# Side-chain swaps in an antibody Fv modelled against a sugar ABC transporter ATPase

The target was a sugar ABC transporter ATPase from Burkholderiaceae.

Target sequence: MKKLLLLAPAALALAACGSSGPTRDASQPLVYVTSQRTASYITECLESRLSRVQASSVGGSTELAVGSGSDTAYFVTLTPVSAGAVIKVMRPANAPDDPPEPEMRFDIARCAT

Starting Fv, numbered sequentially along each chain: VH: EVQLQQSGTVLARPGTSVKMSCKASGYTSTISRSHWVKQRPGQGLEWIGSILINKGNTNYKQKFKGKAKLTAVTSASTAYMEVNSLTNEDSAVYYCTRRFIDENPFYWGQGTLVTVSA VL: DIQMTQTTSSLSASLGDRVTIGCRASQDINKYLNWYQQKPDGAVRLLIYYANKLYSGVPSRFSGSGSGTHFSLTISNLEQEDIGTYFCHQRVGVSITFGSGTKLEIK

Every structure and effect reported here came from a model's assessment of the predicted interface, not from measurement.

## 1. Heavy I31L

The first mutant, heavy I31L in CDR-H1, ranked worse than the starting design, which remained the template (the best design so far). Isoleucine had rested against target S48, whereas the leucine mutant could not be placed reliably on the target. The two side chains are equal in size, so the position of the branch may have mattered.

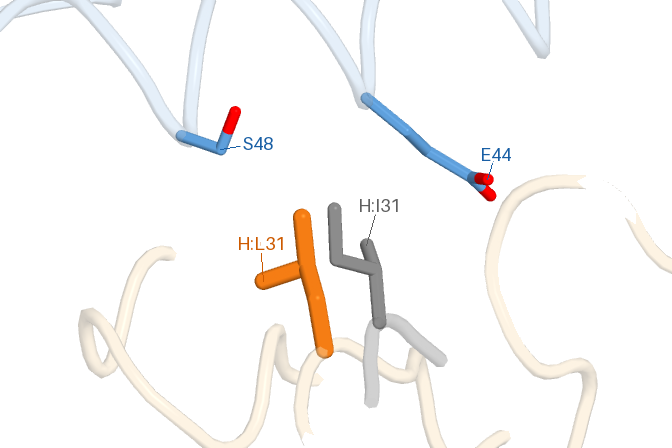
Heavy I31L beside target E44 and S48, with the old side chain in gray, the new one in orange and target residues in blue. Each close-up shows one of several predicted models, with close polar atoms joined by dashes; some don't hold up in repeat predictions, and the text doesn't count them.

## 2. Heavy N54D and I101V

Combining heavy N54D in CDR-H2 with heavy I101V in CDR-H3 had a strongly negative predicted effect. Heavy N54 had only grazed target S48, while heavy I101 had lain against Y41, E44 and C45 of the target helix. No dependable complex emerged for the mutant. Valine may have covered the helix less fully, or aspartate may have been repelled by its glutamates, but the swaps were not separated.

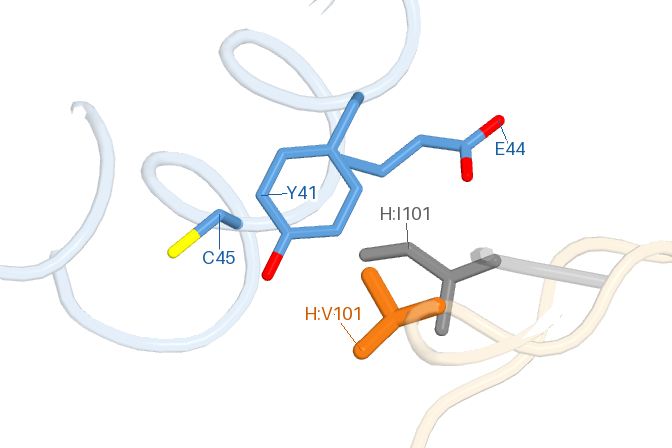
Heavy I101V with target Y41, E44 and C45.

## 3. Light Y32H, Y50N and G93K

With one swap in each light CDR, the Y32H, Y50N and G93K mutant ranked worse. In the template, light Y32 had packed against target T38 and P80, light Y50 had brushed target S82, and light G93 had just reached target S40 and T62. The mutant's binding mode was uncertain. Lost aromatic surface and crowding by the lysine were both plausible causes.

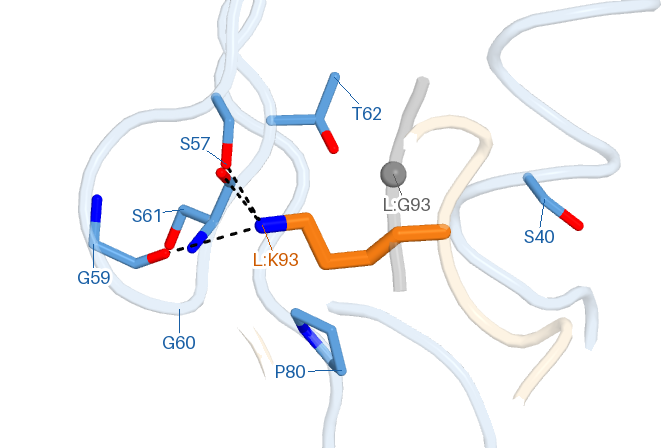
Light G93K among target S40, S57, G59, G60, S61, T62 and P80.

## 4. Light N30G

Light N30G, in CDR-L1, was expected to enhance affinity, and this mutant became the template. The asparagine's hydrogen bond to the backbone of target V81 gave way to a marginal contact, while heavy K55 gained a bond to the backbone of target E47. The local contacts did not explain the gain, although a more flexible loop might have let the Fv settle differently.

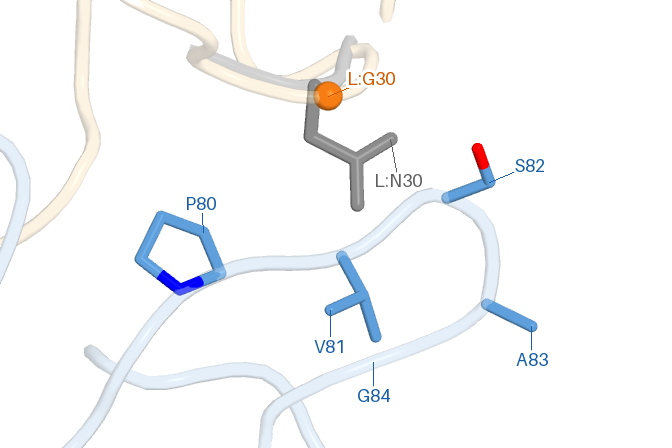
Light N30G next to target P80, V81, S82, A83 and G84.

## 5. Heavy I101E and light V92L

The mutant pairing heavy I101E with light V92L, in CDR-L3, ranked far worse than the new template. Heavy I101 had covered target Y41, E44 and C45, and light V92 had leaned on target P80; afterwards, the model found no convincing arrangement. A carboxylate near target E44 could have been unfavorable, though the bulkier leucine may also have contributed.

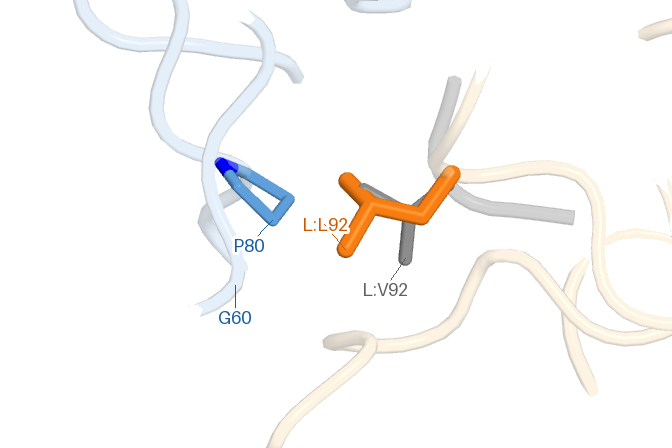
Light V92L with target G60 and P80.

## 6. Light D28T

The predicted effect of light D28T, in CDR-L1, was neutral, and the template was kept. Aspartate and threonine alike made only glancing contact with target P80, which suggested a peripheral position. A new hydrogen bond from heavy N59 to the backbone of target A55 brought no evident benefit.

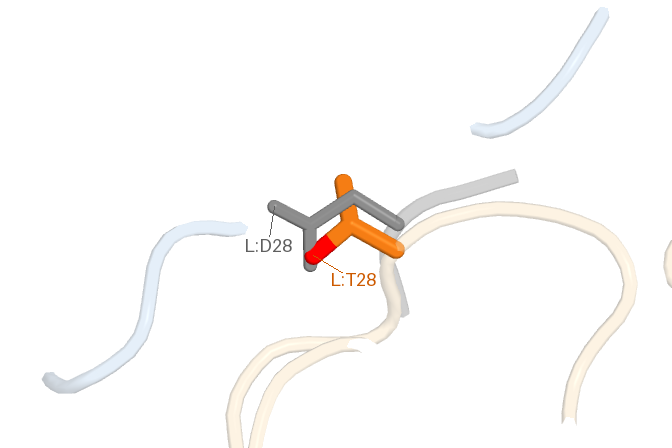
Light D28T, with no target residue near enough to be drawn.

## 7. Heavy I101R

On its own, heavy I101R was expected to reduce affinity greatly. The isoleucine had fitted against target Y41, E44 and C45, and no trustworthy complex was obtained with arginine. A positive charge might have seemed a good partner for target E44, but the result implied that this patch preferred a compact hydrophobic side chain.

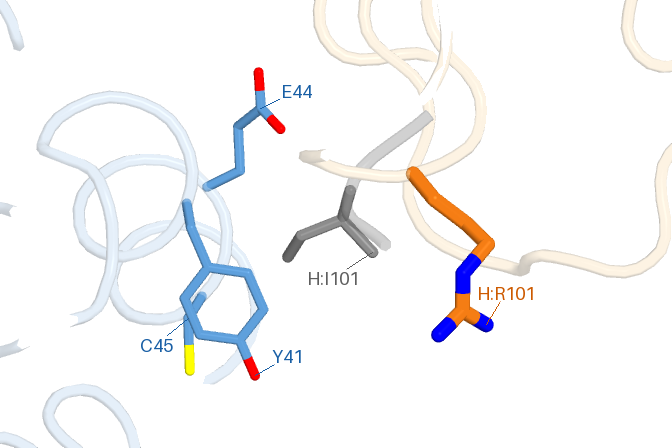
Heavy I101R laid onto the template's pose, with target Y41, E44 and C45.

## 8. Heavy I101E, light G30S and light R91Y

A mutant carrying heavy I101E with light G30S and R91Y ranked worse. Light S30 packed against target P80 and V81 and bonded to the backbone of target V81 and S82. Light Y91, in CDR-L3, kept the backbone hydrogen bond that arginine had made to target S40, and heavy D102 gained packing and hydrogen bonds at target T38.

However, heavy E101 held no stable contact, heavy R99 lost its salt bridge with target E44, and heavy K55 lost its bonds to the backbone of target E47 and L50. The losses around the helix apparently outweighed the gains.

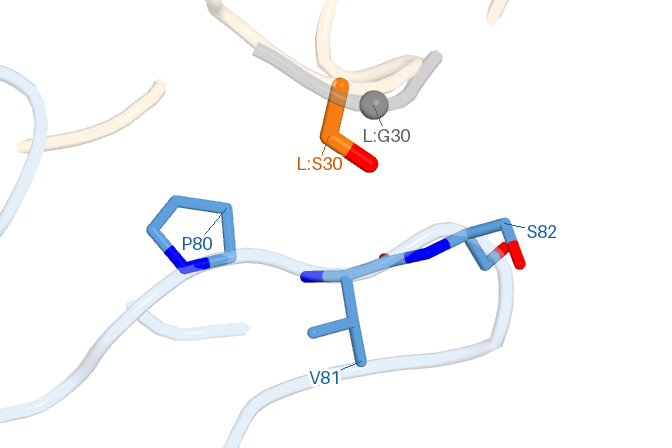
Light G30S beside target P80, V81 and S82.

## 9. Heavy R99M and light V94I

For heavy R99M in CDR-H3 together with light V94I in CDR-L3, the predicted effect was negative. Methionine scarcely reached target E44, with which arginine had formed a salt bridge, and heavy K55 lost its bond to the backbone of target E47. Light I94 extended the valine's packing from target A55 to S56 as well. The missing charge pair seemed the likelier cause, although neither swap was tested alone.

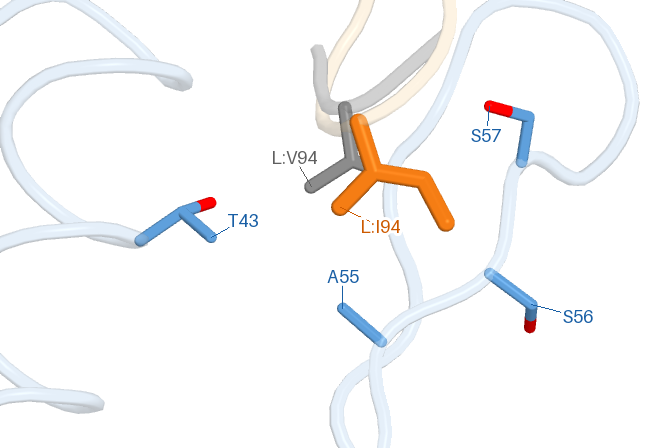
Light V94I with target T43, A55, S56 and S57.

## 10. Light K31E and Y32T

Light K31E and Y32T, neighbors in CDR-L1, together ranked better and were carried into the template. Neither lysine nor glutamate at light 31 engaged the target consistently, and threonine gave up the tyrosine's packing against target T38 and P80. Elsewhere, light V92 gained contact with target G60, while heavy K55 lost its bond to the backbone of target E47. These changes offered no clear reason for the improvement.

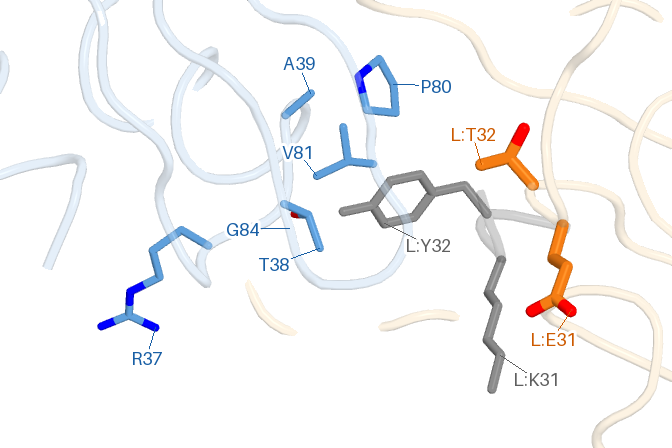
Light Y32T and K31E with target R37, T38, A39, P80, V81 and G84.

## 11. Heavy N54H

The single swap heavy N54H ranked far worse. In this template the asparagine had hydrogen-bonded to target S48, and with histidine the Fv had no well-defined position on the target. The larger ring may have been hard to accommodate, at least alongside this version of the light chain.

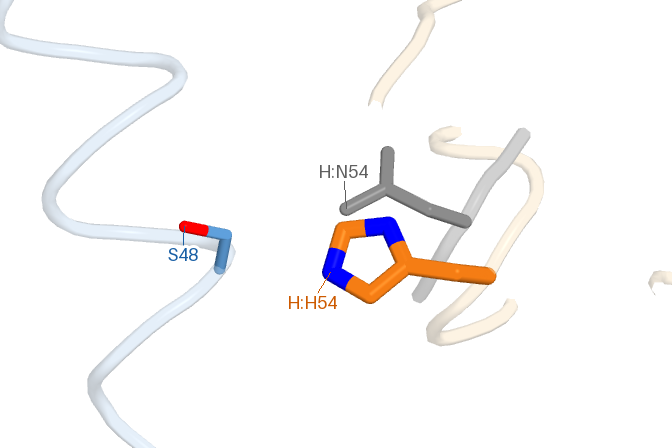
Heavy N54H beside target S48.

## 12. Heavy N54H, light G30Y and light T32Y

When heavy N54H was joined by light G30Y and T32Y, the predicted effect was positive, and all three entered the template. Light G30 and T32 had lacked lasting contacts. Now light Y30 lay along target P80, V81 and S82 and bonded to the P80 backbone, while light Y32 packed against target P80 and bonded to the backbone of target V81 and G84. Between them, light E31 gained packing and a hydrogen bond at target S82.

Heavy H54 kept the hydrogen bond to target S48 and added packing there, and heavy N57 met target E47. Light V92 and G93 lost backbone bonds to target S57 and T62, respectively. Because histidine alone had been harmful, the tyrosines probably supplied an anchor that made it acceptable.

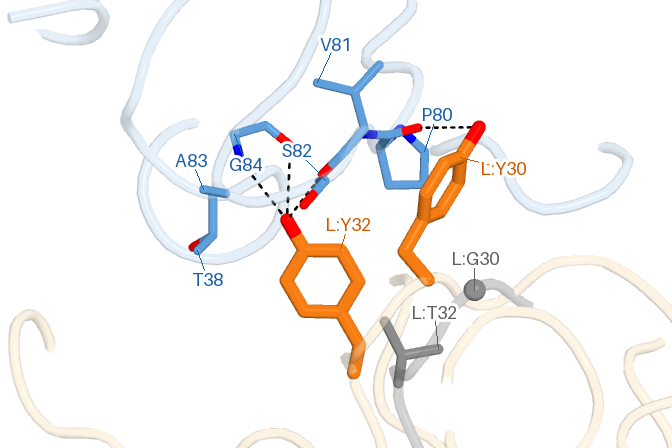
Light T32Y and G30Y with target T38, P80, V81, S82, A83 and G84.

## 13. Light Y32F

Light Y32F was expected to reduce affinity sharply. The tyrosine had combined packing against target P80 with hydrogen bonds to the backbone of target V81 and G84, and the phenylalanine mutant yielded no reliable complex. Since only the hydroxyl was removed, its bonding appeared important in this template. The earlier tolerance of threonine suggested that this need depended on the surrounding residues.

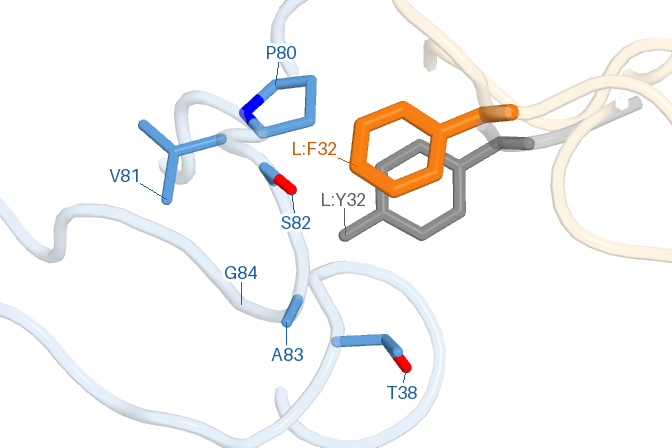
Light Y32F laid onto the template's pose, with target T38, P80, V81, S82, A83 and G84.

## 14. Heavy I101H, heavy D102F and light Y32D

The combination of heavy I101H and D102F with light Y32D ranked far worse. It replaced the isoleucine on target Y41, E44 and C45, a CDR-H3 aspartate that had formed a salt bridge with target R37, and the tyrosine at target P80, V81 and G84. The new contacts could not be established. The result agreed with the single swaps at heavy 101 and light 32, but could not be assigned to any one change.

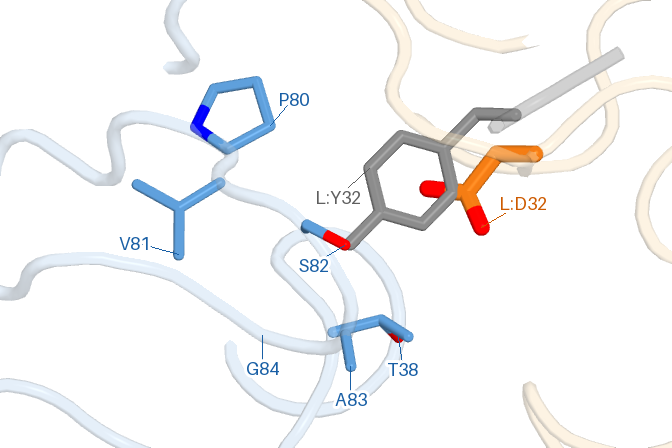
Light Y32D superimposed on the template's pose, with target T38, P80, V81, S82, A83 and G84.

## 15. Light V94I and S95V

In CDR-L3, light V94I with S95V was expected to enhance affinity, and the pair was adopted into the template. Isoleucine rested on target A55 and S56, as valine had, while light V95 traded the serine's hydrogen bond to target S57 for a faint contact. Extra hydrophobic bulk beside this strand may have helped, but the contacts showed no obvious gain, and neither swap could be credited alone.

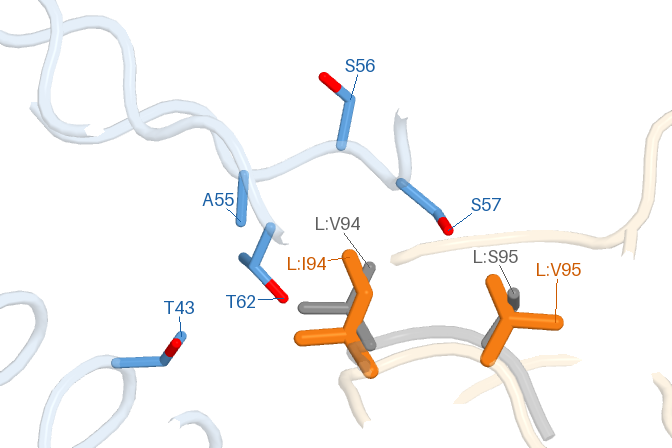
Light V94I and S95V with target T43, A55, S56, S57 and T62.

## 16. Heavy R33Q and D102L

A strongly negative predicted effect followed from heavy R33Q, in CDR-H1, combined with heavy D102L. Heavy R33 had packed against target E44 and formed salt bridges with target E44 and E47, whereas heavy D102 by then only skimmed target Y41. The mutant's placement was unresolved. Loss of the positive charge facing the acidic helix was the more plausible explanation, though a cost from leucine was not excluded.

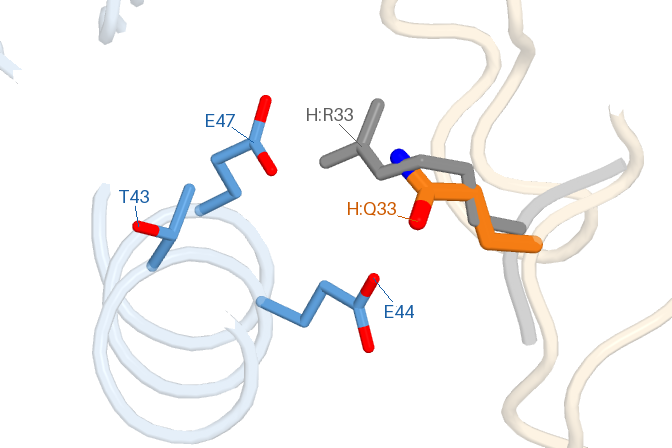
Heavy R33Q laid onto the template's pose, with target T43, E44 and E47.

## 17. Heavy L52K and light E31K

The mutant with heavy L52K, in CDR-H2, and light E31K ranked far worse. Where leucine had packed against target E44 and E47, heavy K52 made a salt bridge with target E44, bonded to its backbone and to target S48, and lay against target E47 and S48. Heavy N57 and light Y50 also gained bonds to the backbone of target V53 and S82, respectively.

In exchange, heavy H54 and K55 lost their hold on target S48. Light K31 kept none of the glutamate's contacts with target S82 and the A83 backbone. Heavy K52 may thus have displaced its neighbors while the charge reversal loosened CDR-L1, and the template was retained.

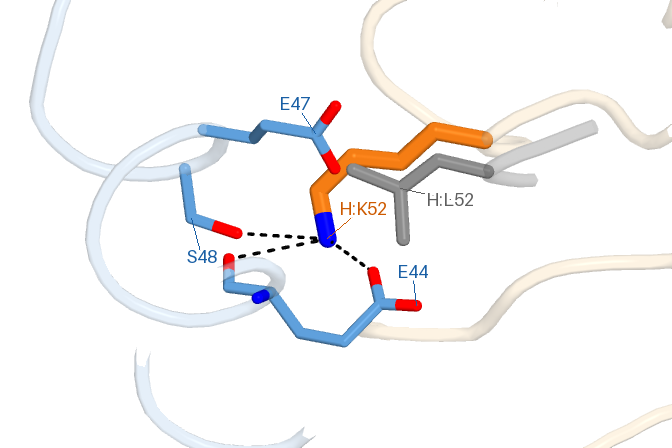
Heavy L52K with target E44, E47 and S48.

## The resulting design and the target's preferences

The best design was mutant 15, which ranked far better than the starting Fv and had a confidently predicted interface. Relative to the start, it carried heavy N54H and light N30Y, K31E, V94I and S95V.

Final sequence: VH: EVQLQQSGTVLARPGTSVKMSCKASGYTSTISRSHWVKQRPGQGLEWIGSILIHKGNTNYKQKFKGKAKLTAVTSASTAYMEVNSLTNEDSAVYYCTRRFIDENPFYWGQGTLVTVSA VL: DIQMTQTTSSLSASLGDRVTIGCRASQDIYEYLNWYQQKPDGAVRLLIYYANKLYSGVPSRFSGSGSGTHFSLTISNLEQEDIGTYFCHQRVGIVITFGSGTKLEIK

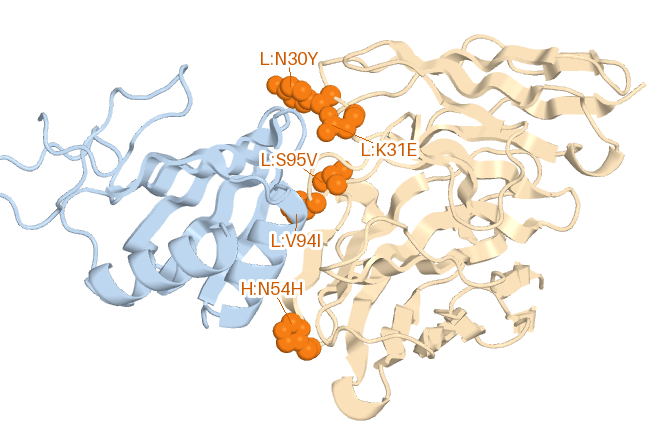
The whole final complex, with the target in pale blue, the binder in pale orange and side chains that differ from the start as orange spheres.

At the target helix, the predictions favored arginines at heavy 33 and 99 facing target E44, with heavy R33 also reaching target E47. Beside these charges they favored hydrophobic packing, from heavy I101 on target Y41, E44 and C45 and from heavy L52 on target E44 and E47. Histidine at heavy 54 suited target S48 only in the company of the light-chain tyrosines.

Along target P80 to G84, the preferred arrangement was tyrosine at light 30 and 32, offering both ring packing and hydrogen bonds to the target backbone, with glutamate at light 31 engaging target S82. In CDR-L3, branched hydrophobic residues were favored: light V92 against target P80, and light I94, introduced together with V95, against target A55 and S56.

The predictions argued most directly against leucine at heavy 31, arginine at heavy 101 and removal of the light Y32 hydroxyl. Combined swaps also cautioned against other replacements of heavy I101, neutralizing heavy R33 or R99, and placing lysines at heavy 52 and light 31. Added contacts did not rescue mutants that gave up the salt bridge from heavy R99 to target E44 or the established contacts at target S48 and S82.